Scientist: The target is a DUF6538 domain-containing protein from Comamonadaceae, possibly just one domain of it: MNQATVTRFPGVHRRADSGIYQFGLRAPQDLLAHFPSGWAIRASLKTSDLKEANAKAKALHAEWSGMCNSS

The starting binder is an antibody Fv, numbered sequentially along each chain: VH: QVQLKESGPGLVAPSQSLSITCTVSGFSLTSYSVNWIRQPPGKGLEWLGMIDSDGDTSYNSALKSRLSITKDNSKSQVFLKMNSLQTDDTARYYCARLPGFYTIFPIDSYWGQGTLVTVSA VL: DIQMTQTTSSLSASLGDRVTISCRASHDVDSFLNWYQQKPDGTLKLLIYYADALYSGVPSRFSGSGSGTDYSLTISNLEQEDVATYFCQQDFDYPWTFGGGTKLEIK

Folding the sequences together gives this model.
């Protein structure tokens, strides 16, 4: 497997102090007006493996996108 | 209503340890991180550390060797311990729920009123 | 560690003014940048999160902008109740860090 083909899913970044990946996205601007406190997703992905982190981030993104669309 | 309240010793002698309890209500410690911040009189805010919903911690790099953050989810309490206090550790100590790492929840910010800790001989 | 710098430690302005407070990060924080207000009585309130998102209940005369390493808080139509110290804070990476604060006074 070629390392050059593995890129971070949008919103994924590596925590400097531990190497554990995190995921964060804010709600689209047009949805912020519909929620009193705003909506965002911020989560530890609880892994230092980029491929596992990307898979977890994609799953969270899909779940979050479904919640935003159904509102 | 979400609330956080700090309870600490007030006055501590140099070289002693500080223990502060943060009691939370209106949310579960299994769903949100809690942060500790201090502010010396007349100065800025200094982040000390946090404990997340799973019990994982992170600490201020300069203070890491002296800090310990733990919690008891069933009592809704978070504990800050700091060893080897000196006079420059005099500050107001806050616990807070800040924007940060949580799964899918509204962005909110809640601060305790803070508790003053004076380190003096 | 990511250092947050607010080069202006205090500023004075008149009622009705538009003021801008700057914050610079030592590293790209990808807009994970919050602004807090601390009133003279010590009360802390979130104003802006994620660089430019207005927190619920905060007056619309507050706005945030910036990206990468350079961020700003703007207060339009300054009011007496805006007398406070303003802190930027990054939540991009641990340890989280605050700027040194900018104290705003009305002259």
């Amino acid at each position: 497997m070629n390392q050059a083909t593995v890129t971070r899913f949008p919103g994924v970044h590596r925590r400097a102090d531990s190497g554990i990946y995190q995921f964060g996205l804010r709600a689209p601007q047009d949805l912020l007006a519909h929620f009193p406190s705003g909506w965002a997703i911020r989560a530890s992905l609880k892994t230092s493996d980029l491929k596992e982190a990307n898979a977890k981030a994609k799953a969270l993104h899909a779940e979050w996108s479904g919640m935003c669309n159904s509102s | 209503q979400v609330q956080l309240k700090e309870s600490g010793p007030g006055l501590v002698a140099p070289s002693q340890s500080l223990s502060i309890t943060c009691t939370v209500s209106g949310f579960s410690l299994t769903s949100y991180s809690v942060n500790w911040i201090r502010q010396p009189p007349g100065k800025g805010l200094e982040w000390l550390g946090m404990i997340d919903s799973d019990g994982d911690t992170s600490y201020n790099s300069a203070l890491k060797s002296r800090l310990s953050i733990t919690k008891d989810n069933s009592k809704s309490q978070v504990f800050l311990k700091m060893n080897s206090l000196q006079t420059d550790d005099t500050a107001r100590y806050y616990c807070a729920r800040l924007p940060g790492f949580y799964t899918i929840f509204p962005i909110d910010s809640y601060w305790g009123q803070g508790t003053l800790v004076t380190v003096s001989a | 560690d990511i250092q947050m710098t607010q080069t202006t430690s205090s500023l004075s302005a008149s009622l009705g003014d538009r003021v801008t407070i700057s914050c610079r990060a030592s590293h790209d924080v990808d807009s994970f940048l919050n602004w807090y207000q601390q009133k003279p009585d010590g009360t802390l309130k979130l104003l802006i999160y994620y660089a430019d998102a207005l927190y619920s209940g905060v007056p619309s005369r507050f706005s945030g902008s910036g990206s990468g390493t350079d961020y700003s808080l703007t207060i339009s139509n300054l009011e007496q109740e805006d007398v406070a110290t303003y802190f930027c804070q990054q939540d991009f990476d641990y340890p989280w860090t605050f700027g040194g604060g900018t104290k705003l006074e009305i002259k």

What is the site like?

Colleague: Its strands carry the basic Arg15, Arg26 and Arg42 alongside His13 and Gln22, while loops supply Asp17, Trp39 and Lys46. Antibody aspartates pair with Lys46, Arg26 and Arg42, and aromatic rings rest against the strands. All structures and binding effects here are model predictions, not experimental findings.

Scientist: What comes of tyrosine in place of heavy Asp54, histidine in place of heavy Ile104 and lysine in place of light Asp93?

Colleague: Predicted affinity decreases sharply. No reliable pose emerges, so the cause is uncertain. Tyrosine cannot reproduce Asp54's salt bridge to target Lys46, histidine puts a polar ring where Ile104 touches target Ile41 and Met67, and lysine brings positive charge near target Arg15.

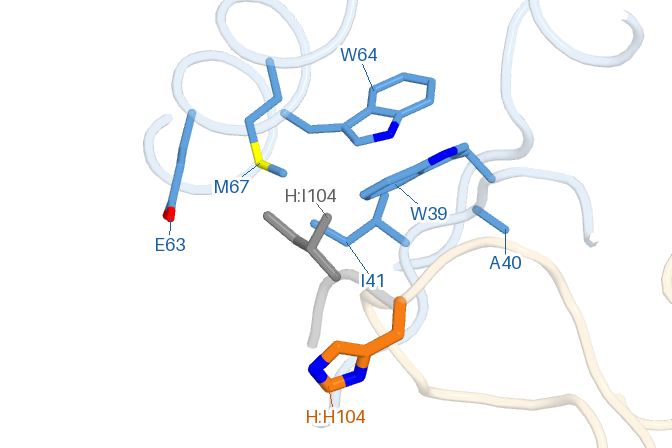
Histidine in place of heavy Ile104, overlaid on the earlier pose near target Ile41 and Met67, with the old side chain gray, the new orange and target residues blue. Here and below, any dashes link polar atoms that lie close in one sampled model; the discussion ignores those that don't recur across predictions.

Scientist: And tryptophan in place of heavy Phe101, asparagine in place of heavy Ile107 and glutamate in place of light Asp30?

Colleague: These swaps are predicted to weaken binding greatly. Originally, Phe101 lies against target Gln22, Arg42 and Ala43, Ile107 touches Ala40, and Asp30 has no stable partner. With the variant's placement uncertain, no single swap can be blamed.

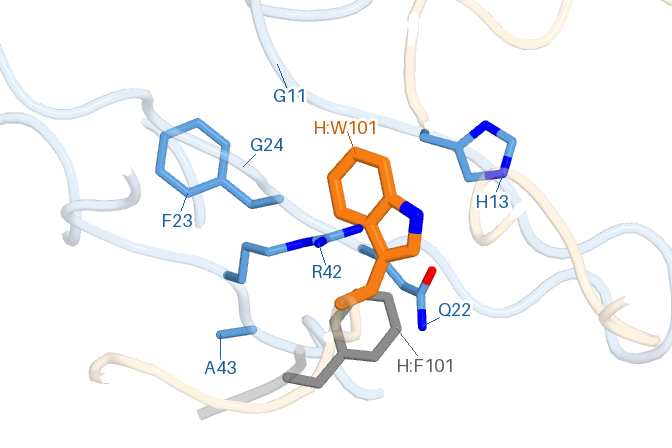
Tryptophan in place of heavy Phe101, with target Gln22, Arg42 and Ala43.

Scientist: What about alanine in place of heavy Tyr102, asparagine in place of light Asp93 and isoleucine in place of light Tyr94?

Colleague: That ranks far lower, with no dependable pose. Tyr102 bonds to target Arg42 through its backbone, which alanine could also do. Both light residues lie against target Arg15, so losing a negative charge and a ring there may matter.

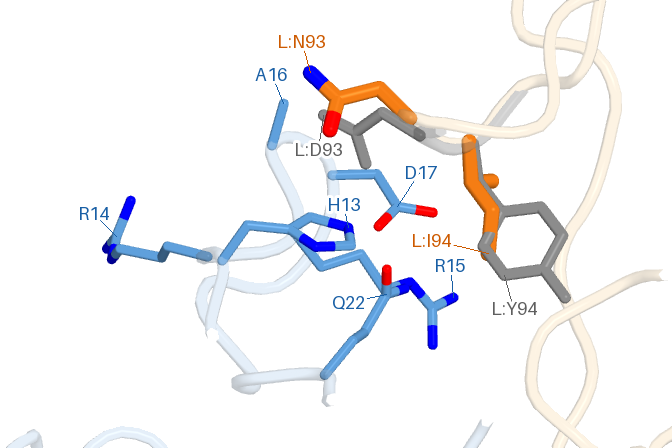
Asparagine in place of light Asp93 and isoleucine in place of light Tyr94, overlaid on the earlier pose near target Arg15.

Scientist: Suppose the heavy chain takes glutamate in place of Asp52, alanine in place of Ser58 and glutamate in place of Phe101.

Colleague: The step is predicted to be strongly deleterious, so the starting design stays. The new contacts are unresolved, but alanine lacks a hydroxyl for Ser58's hydrogen bond to target Asp17, and glutamate probably replaces Phe101's flat surface poorly. The longer acid at 52 might also shift the pairing with target Lys46.

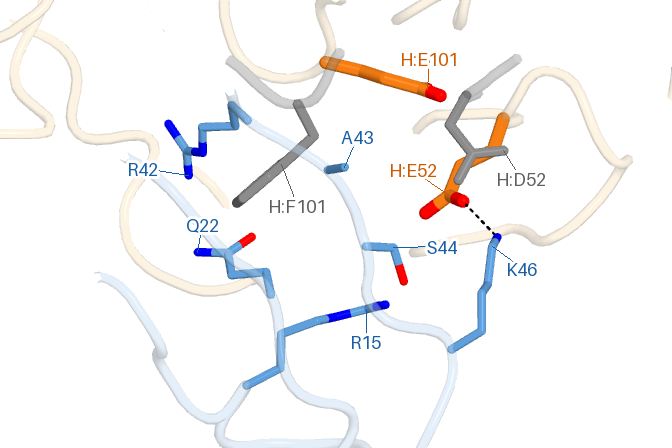
Glutamate in place of both heavy Phe101 and heavy Asp52, with target Gln22, Arg42 and Lys46.

Scientist: How about lysine in place of heavy Ile104 and leucine in place of light Tyr50?

Colleague: The pair is predicted to boost binding and becomes the best design so far. Where Tyr50 leans on target Arg26, Leu50 hydrogen-bonds to it through its backbone and touches Ala40. Perhaps the smaller side chain lets the loop settle closer. Lys104 gives up the hydrophobic contacts with target Ile41 and Met67 without finding a steady partner, so its contribution is unclear.

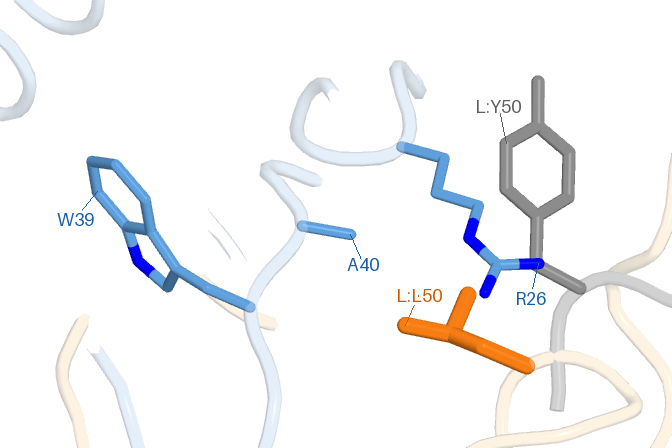
Leucine in place of light Tyr50, with target Arg26, Trp39 and Ala40.

Scientist: Now take glycine in place of both heavy Tyr102 and heavy Phe105, with leucine in place of heavy Ile107.

Colleague: Predicted affinity decreases steeply, and no convincing pose forms. The step removes rings that rest on target residues 39 to 42, while Ile107 has no lasting contact to lose. Two added glycines may also make this loop, CDR-H3, too flexible.

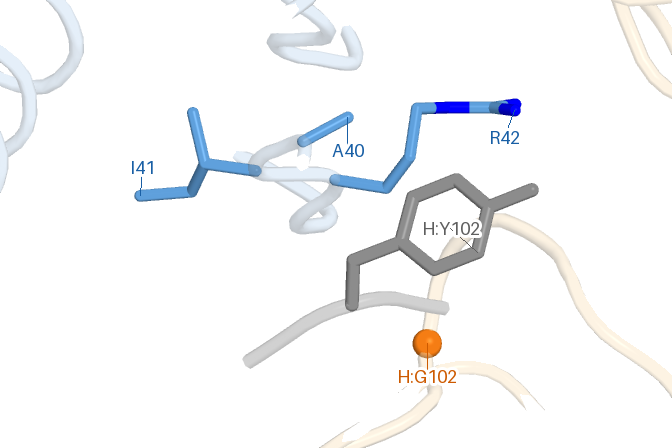
Glycine in place of heavy Tyr102, overlaid on the earlier pose beside target Ala40, Ile41 and Arg42.

Scientist: What happens with tryptophan in place of heavy Phe101, lysine in place of light Asp30 and tyrosine in place of light Phe32?

Colleague: They are predicted to strengthen binding, and all three carry forward. Phe101 by now touches only target Ala43, whereas Trp101 spreads over His13, Gln22, Phe23 and Arg42 and adds a backbone hydrogen bond with Ser44. Tyr32 keeps target Arg42 but leaves Gly24, and position 30 still has no stable partner. The broader ring is a plausible contributor, though its earlier appearance in a losing combination suggests context matters.

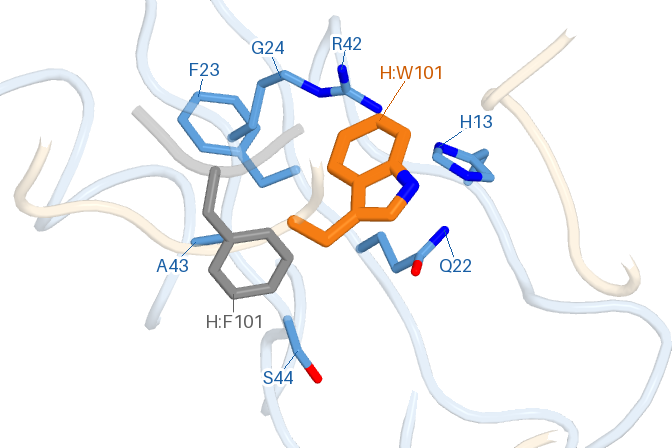
Tryptophan in place of heavy Phe101, with target His13, Gln22, Phe23, Arg42 and Ser44.

Scientist: And phenylalanine in place of heavy Trp101, with isoleucine in place of heavy Lys104?

Colleague: That ranks much lower than the best design so far. Ile104 gains hydrophobic contacts with target Trp39, Trp64 and Met67, but Phe101 reaches only Gln22 and Ala43 and loses the Ser44 bond. Added packing in one spot apparently does not guarantee a net gain.

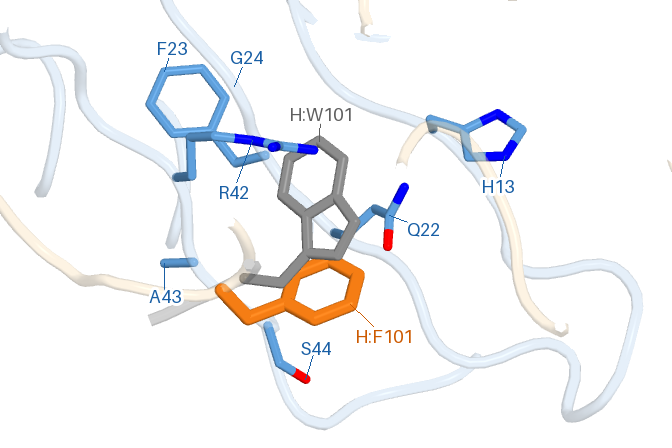
Phenylalanine in place of heavy Trp101, with target His13, Gln22, Ala43 and Ser44.

Scientist: What if phenylalanine in place of heavy Trp101 comes with glycine in place of light Tyr94?

Colleague: This is predicted to diminish binding substantially, leaving the pose undetermined. Besides shrinking the ring at 101, it removes the one lying on target Arg15. Aromatic faces suit arginine's flat, charged tip, so either loss could count.

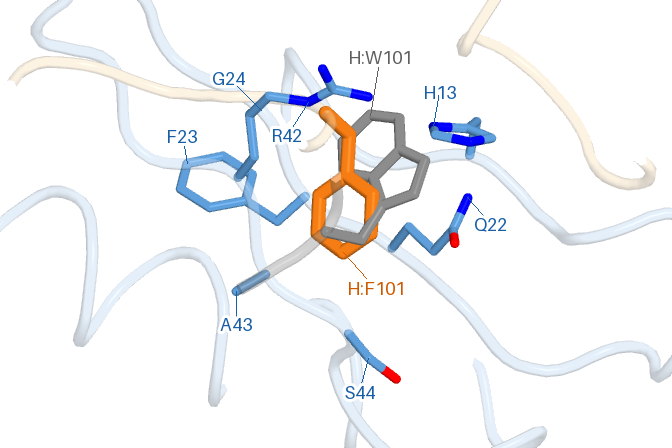
Phenylalanine in place of heavy Trp101, overlaid on the earlier pose near target His13, Gln22 and Arg42.

Scientist: How do glutamate in place of heavy Asp54 and isoleucine in place of light Leu50 fare?

Colleague: They are predicted to be markedly deleterious. Glu54 keeps the salt bridge to target Lys46. Ile50 keeps the backbone bond to target Arg26 but stops packing against it, perhaps because isoleucine branches nearer the backbone. Heavy Thr103 loses a backbone bond to the target while heavy Tyr102 gains one. These modest shifts don't explain so large a drop.

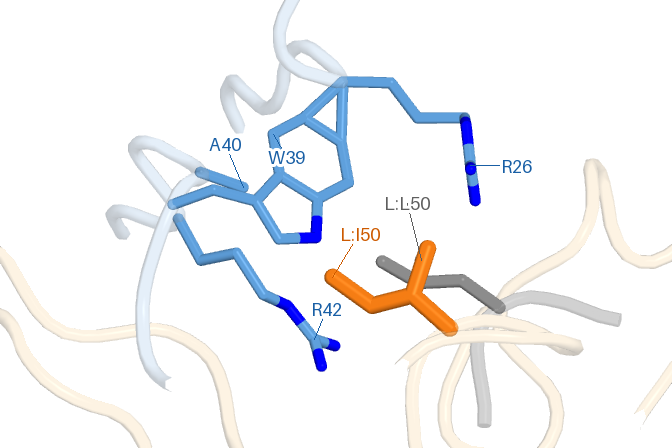
Isoleucine in place of light Leu50, with target Arg26, Trp39 and Ala40.

Scientist: Consider phenylalanine in place of heavy Trp101 and tyrosine in place of light Leu50.

Colleague: Predicted affinity decreases considerably. Phe101 retains target Gln22 and Arg42 but loses His13, Phe23 and the Ser44 bond. Tyr50 touches target Arg26 and Ala40 without leucine's backbone bond. Each position gives up a hydrogen bond, so both may contribute.

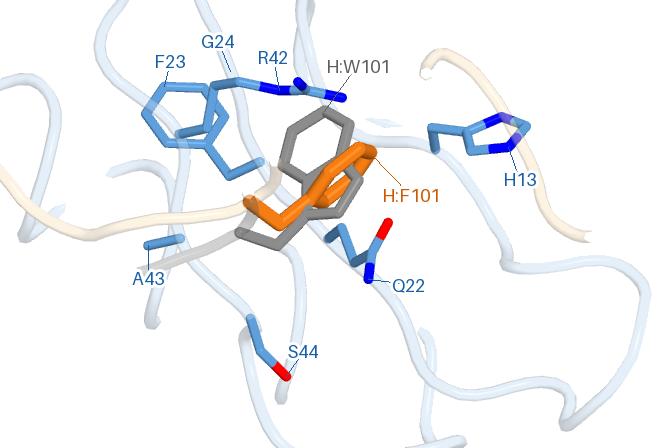
Phenylalanine in place of heavy Trp101, with target Gln22, Phe23, Arg42 and Ser44.

Scientist: What about glutamate in place of heavy Asp52, valine in place of light Leu50 and glycine in place of light Asp52?

Colleague: The variant ranks far lower and has no trustworthy pose, so it is dropped. Glycine removes light Asp52's salt bridge to target Arg26, and valine alters a second contact with that arginine. Disturbing both may be costly, though the heavy swap near target Lys46 could matter too.

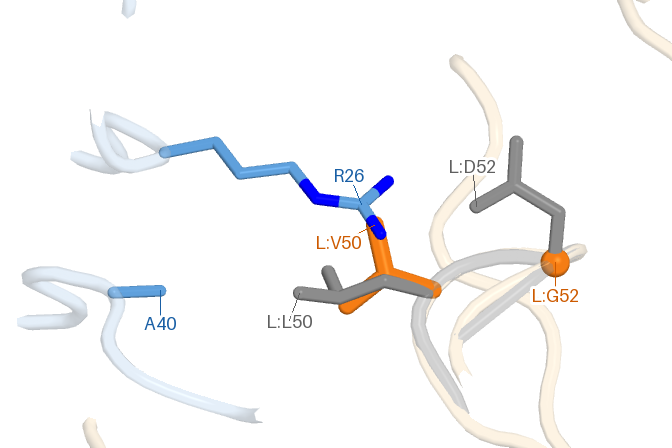
Valine in place of light Leu50 and glycine in place of light Asp52, overlaid on the earlier pose near target Arg26 and Ala40.

Scientist: And aspartate in place of heavy Tyr102, with glycine in place of heavy Ile107?

Colleague: This step is predicted to be beneficial and is kept. Asp102 preserves the backbone bond with target Arg42, which evidently needs no ring. Ile107 only grazes the target, and Gly107 has no steady contact. Heavy Phe105 gains a backbone bond with target Ala40 and heavy Pro106 meets Trp39, although heavy Gly100 loses its bond to Arg42. Less bulk may let the loop reseat.

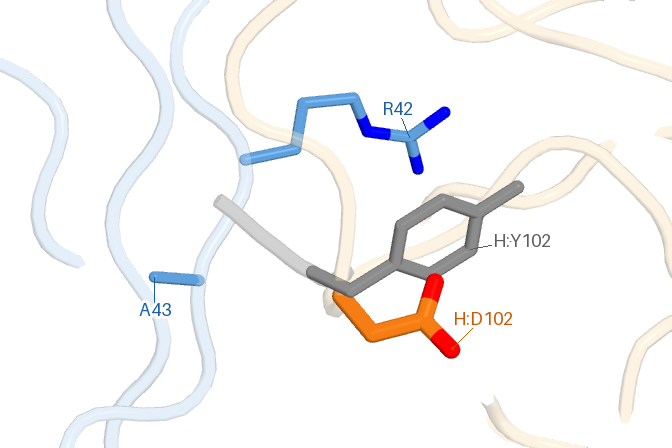
Aspartate in place of heavy Tyr102, with target Arg42 and Ala43.

Scientist: Suppose the light chain takes lysine in place of Ser31, asparagine in place of Tyr49 and alanine in place of Leu50.

Colleague: Predicted affinity increases, making this the best design so far. The pose shifts. Ala50 keeps the backbone bond to target Arg26 and touches Gly38 and Trp39, while framework position 49 moves from target Gly38 to Ser37. Light Tyr32 also reaches target Trp39, so smaller side chains may allow a closer fit. Lys31, replacing a serine with no steady contact, lies against target Arg26 despite their like charges. Heavy Asp52 loses its bridge to target Lys46, so not every change looks helpful.

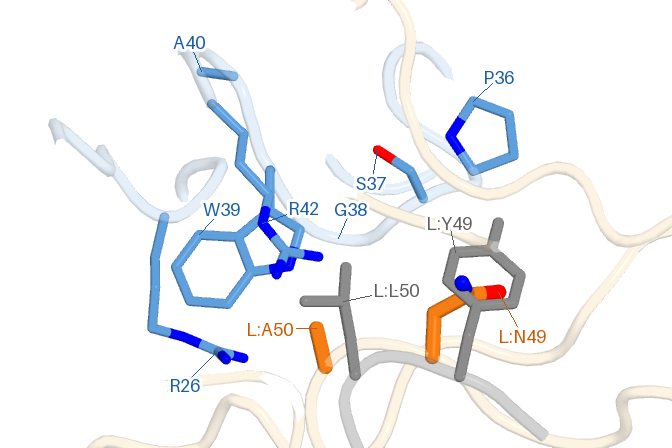
Alanine in place of light Leu50 and asparagine in place of light Tyr49, with target Arg26, Ser37, Gly38 and Trp39.

Scientist: What comes of phenylalanine in place of heavy Trp101, threonine in place of heavy Gly107 and phenylalanine in place of light Tyr32?

Colleague: They are predicted to weaken binding greatly. Phe101 keeps the backbone bond with target Ser44 but no longer packs against it or His13. Thr107 makes fuller contact with target Ser37, and Phe32 keeps tyrosine's partners. Elsewhere, heavy Asp56 loses its salt bridge to target Arg15, and light Phe92 its bond to His13, which light Asp93 now engages. The damage may therefore be partly indirect.

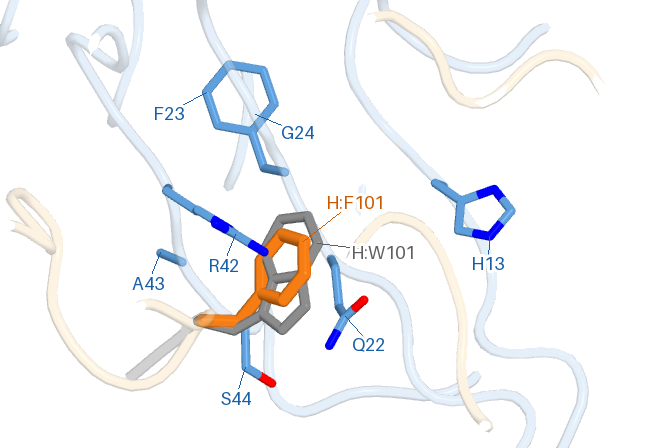
Phenylalanine in place of heavy Trp101, with target His13, Gln22, Arg42 and Ser44.

Scientist: Which design is best overall?

Colleague: The one with heavy Trp101, Asp102, Lys104 and Gly107, and light Lys30, Lys31, Tyr32, Asn49 and Ala50. It ranks far higher than the start, with a confidently predicted interface: VH: QVQLKESGPGLVAPSQSLSITCTVSGFSLTSYSVNWIRQPPGKGLEWLGMIDSDGDTSYNSALKSRLSITKDNSKSQVFLKMNSLQTDDTARYYCARLPGWDTKFPGDSYWGQGTLVTVSA VL: DIQMTQTTSSLSASLGDRVTISCRASHDVKKYLNWYQQKPDGTLKLLINAADALYSGVPSRFSGSGSGTDYSLTISNLEQEDVATYFCQQDFDYPWTFGGGTKLEIK

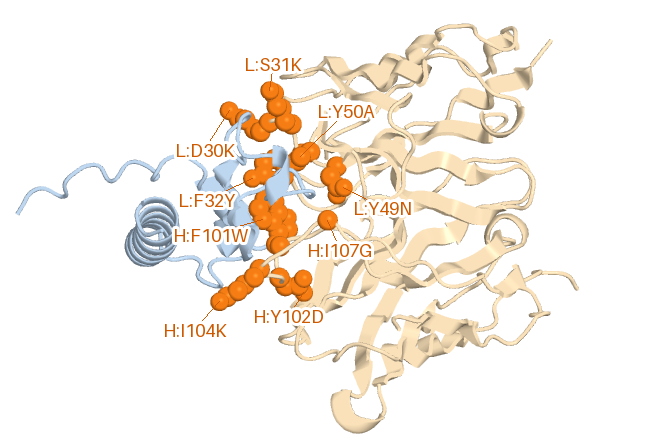
The final complex, with the target pale blue, the binder pale orange and side chains that differ from the start as orange spheres.

Scientist: So what does this target want?

Colleague: The predictions favor acids facing its basic residues: heavy Asp54 at Lys46, heavy Asp56 at Arg15, light Asp52 at Arg26 and light Asp91 at Arg42. Heavy Ser58 offers a hydroxyl to target Asp17.

They also favor broad rings: heavy Trp101 across the target's strands, light Tyr32 on Trp39 and Arg42, light Phe92 on His13 and light Tyr94 on Arg15. Near target residues 37 to 39, small side chains fare well, with alanine at light 50 and glycine at heavy 107.

They disfavor combinations that return heavy 101 to phenylalanine, put tyrosine, isoleucine or valine at light 50, or remove or lengthen the interface aspartates. Since every step combines swaps, each individual preference remains an inference.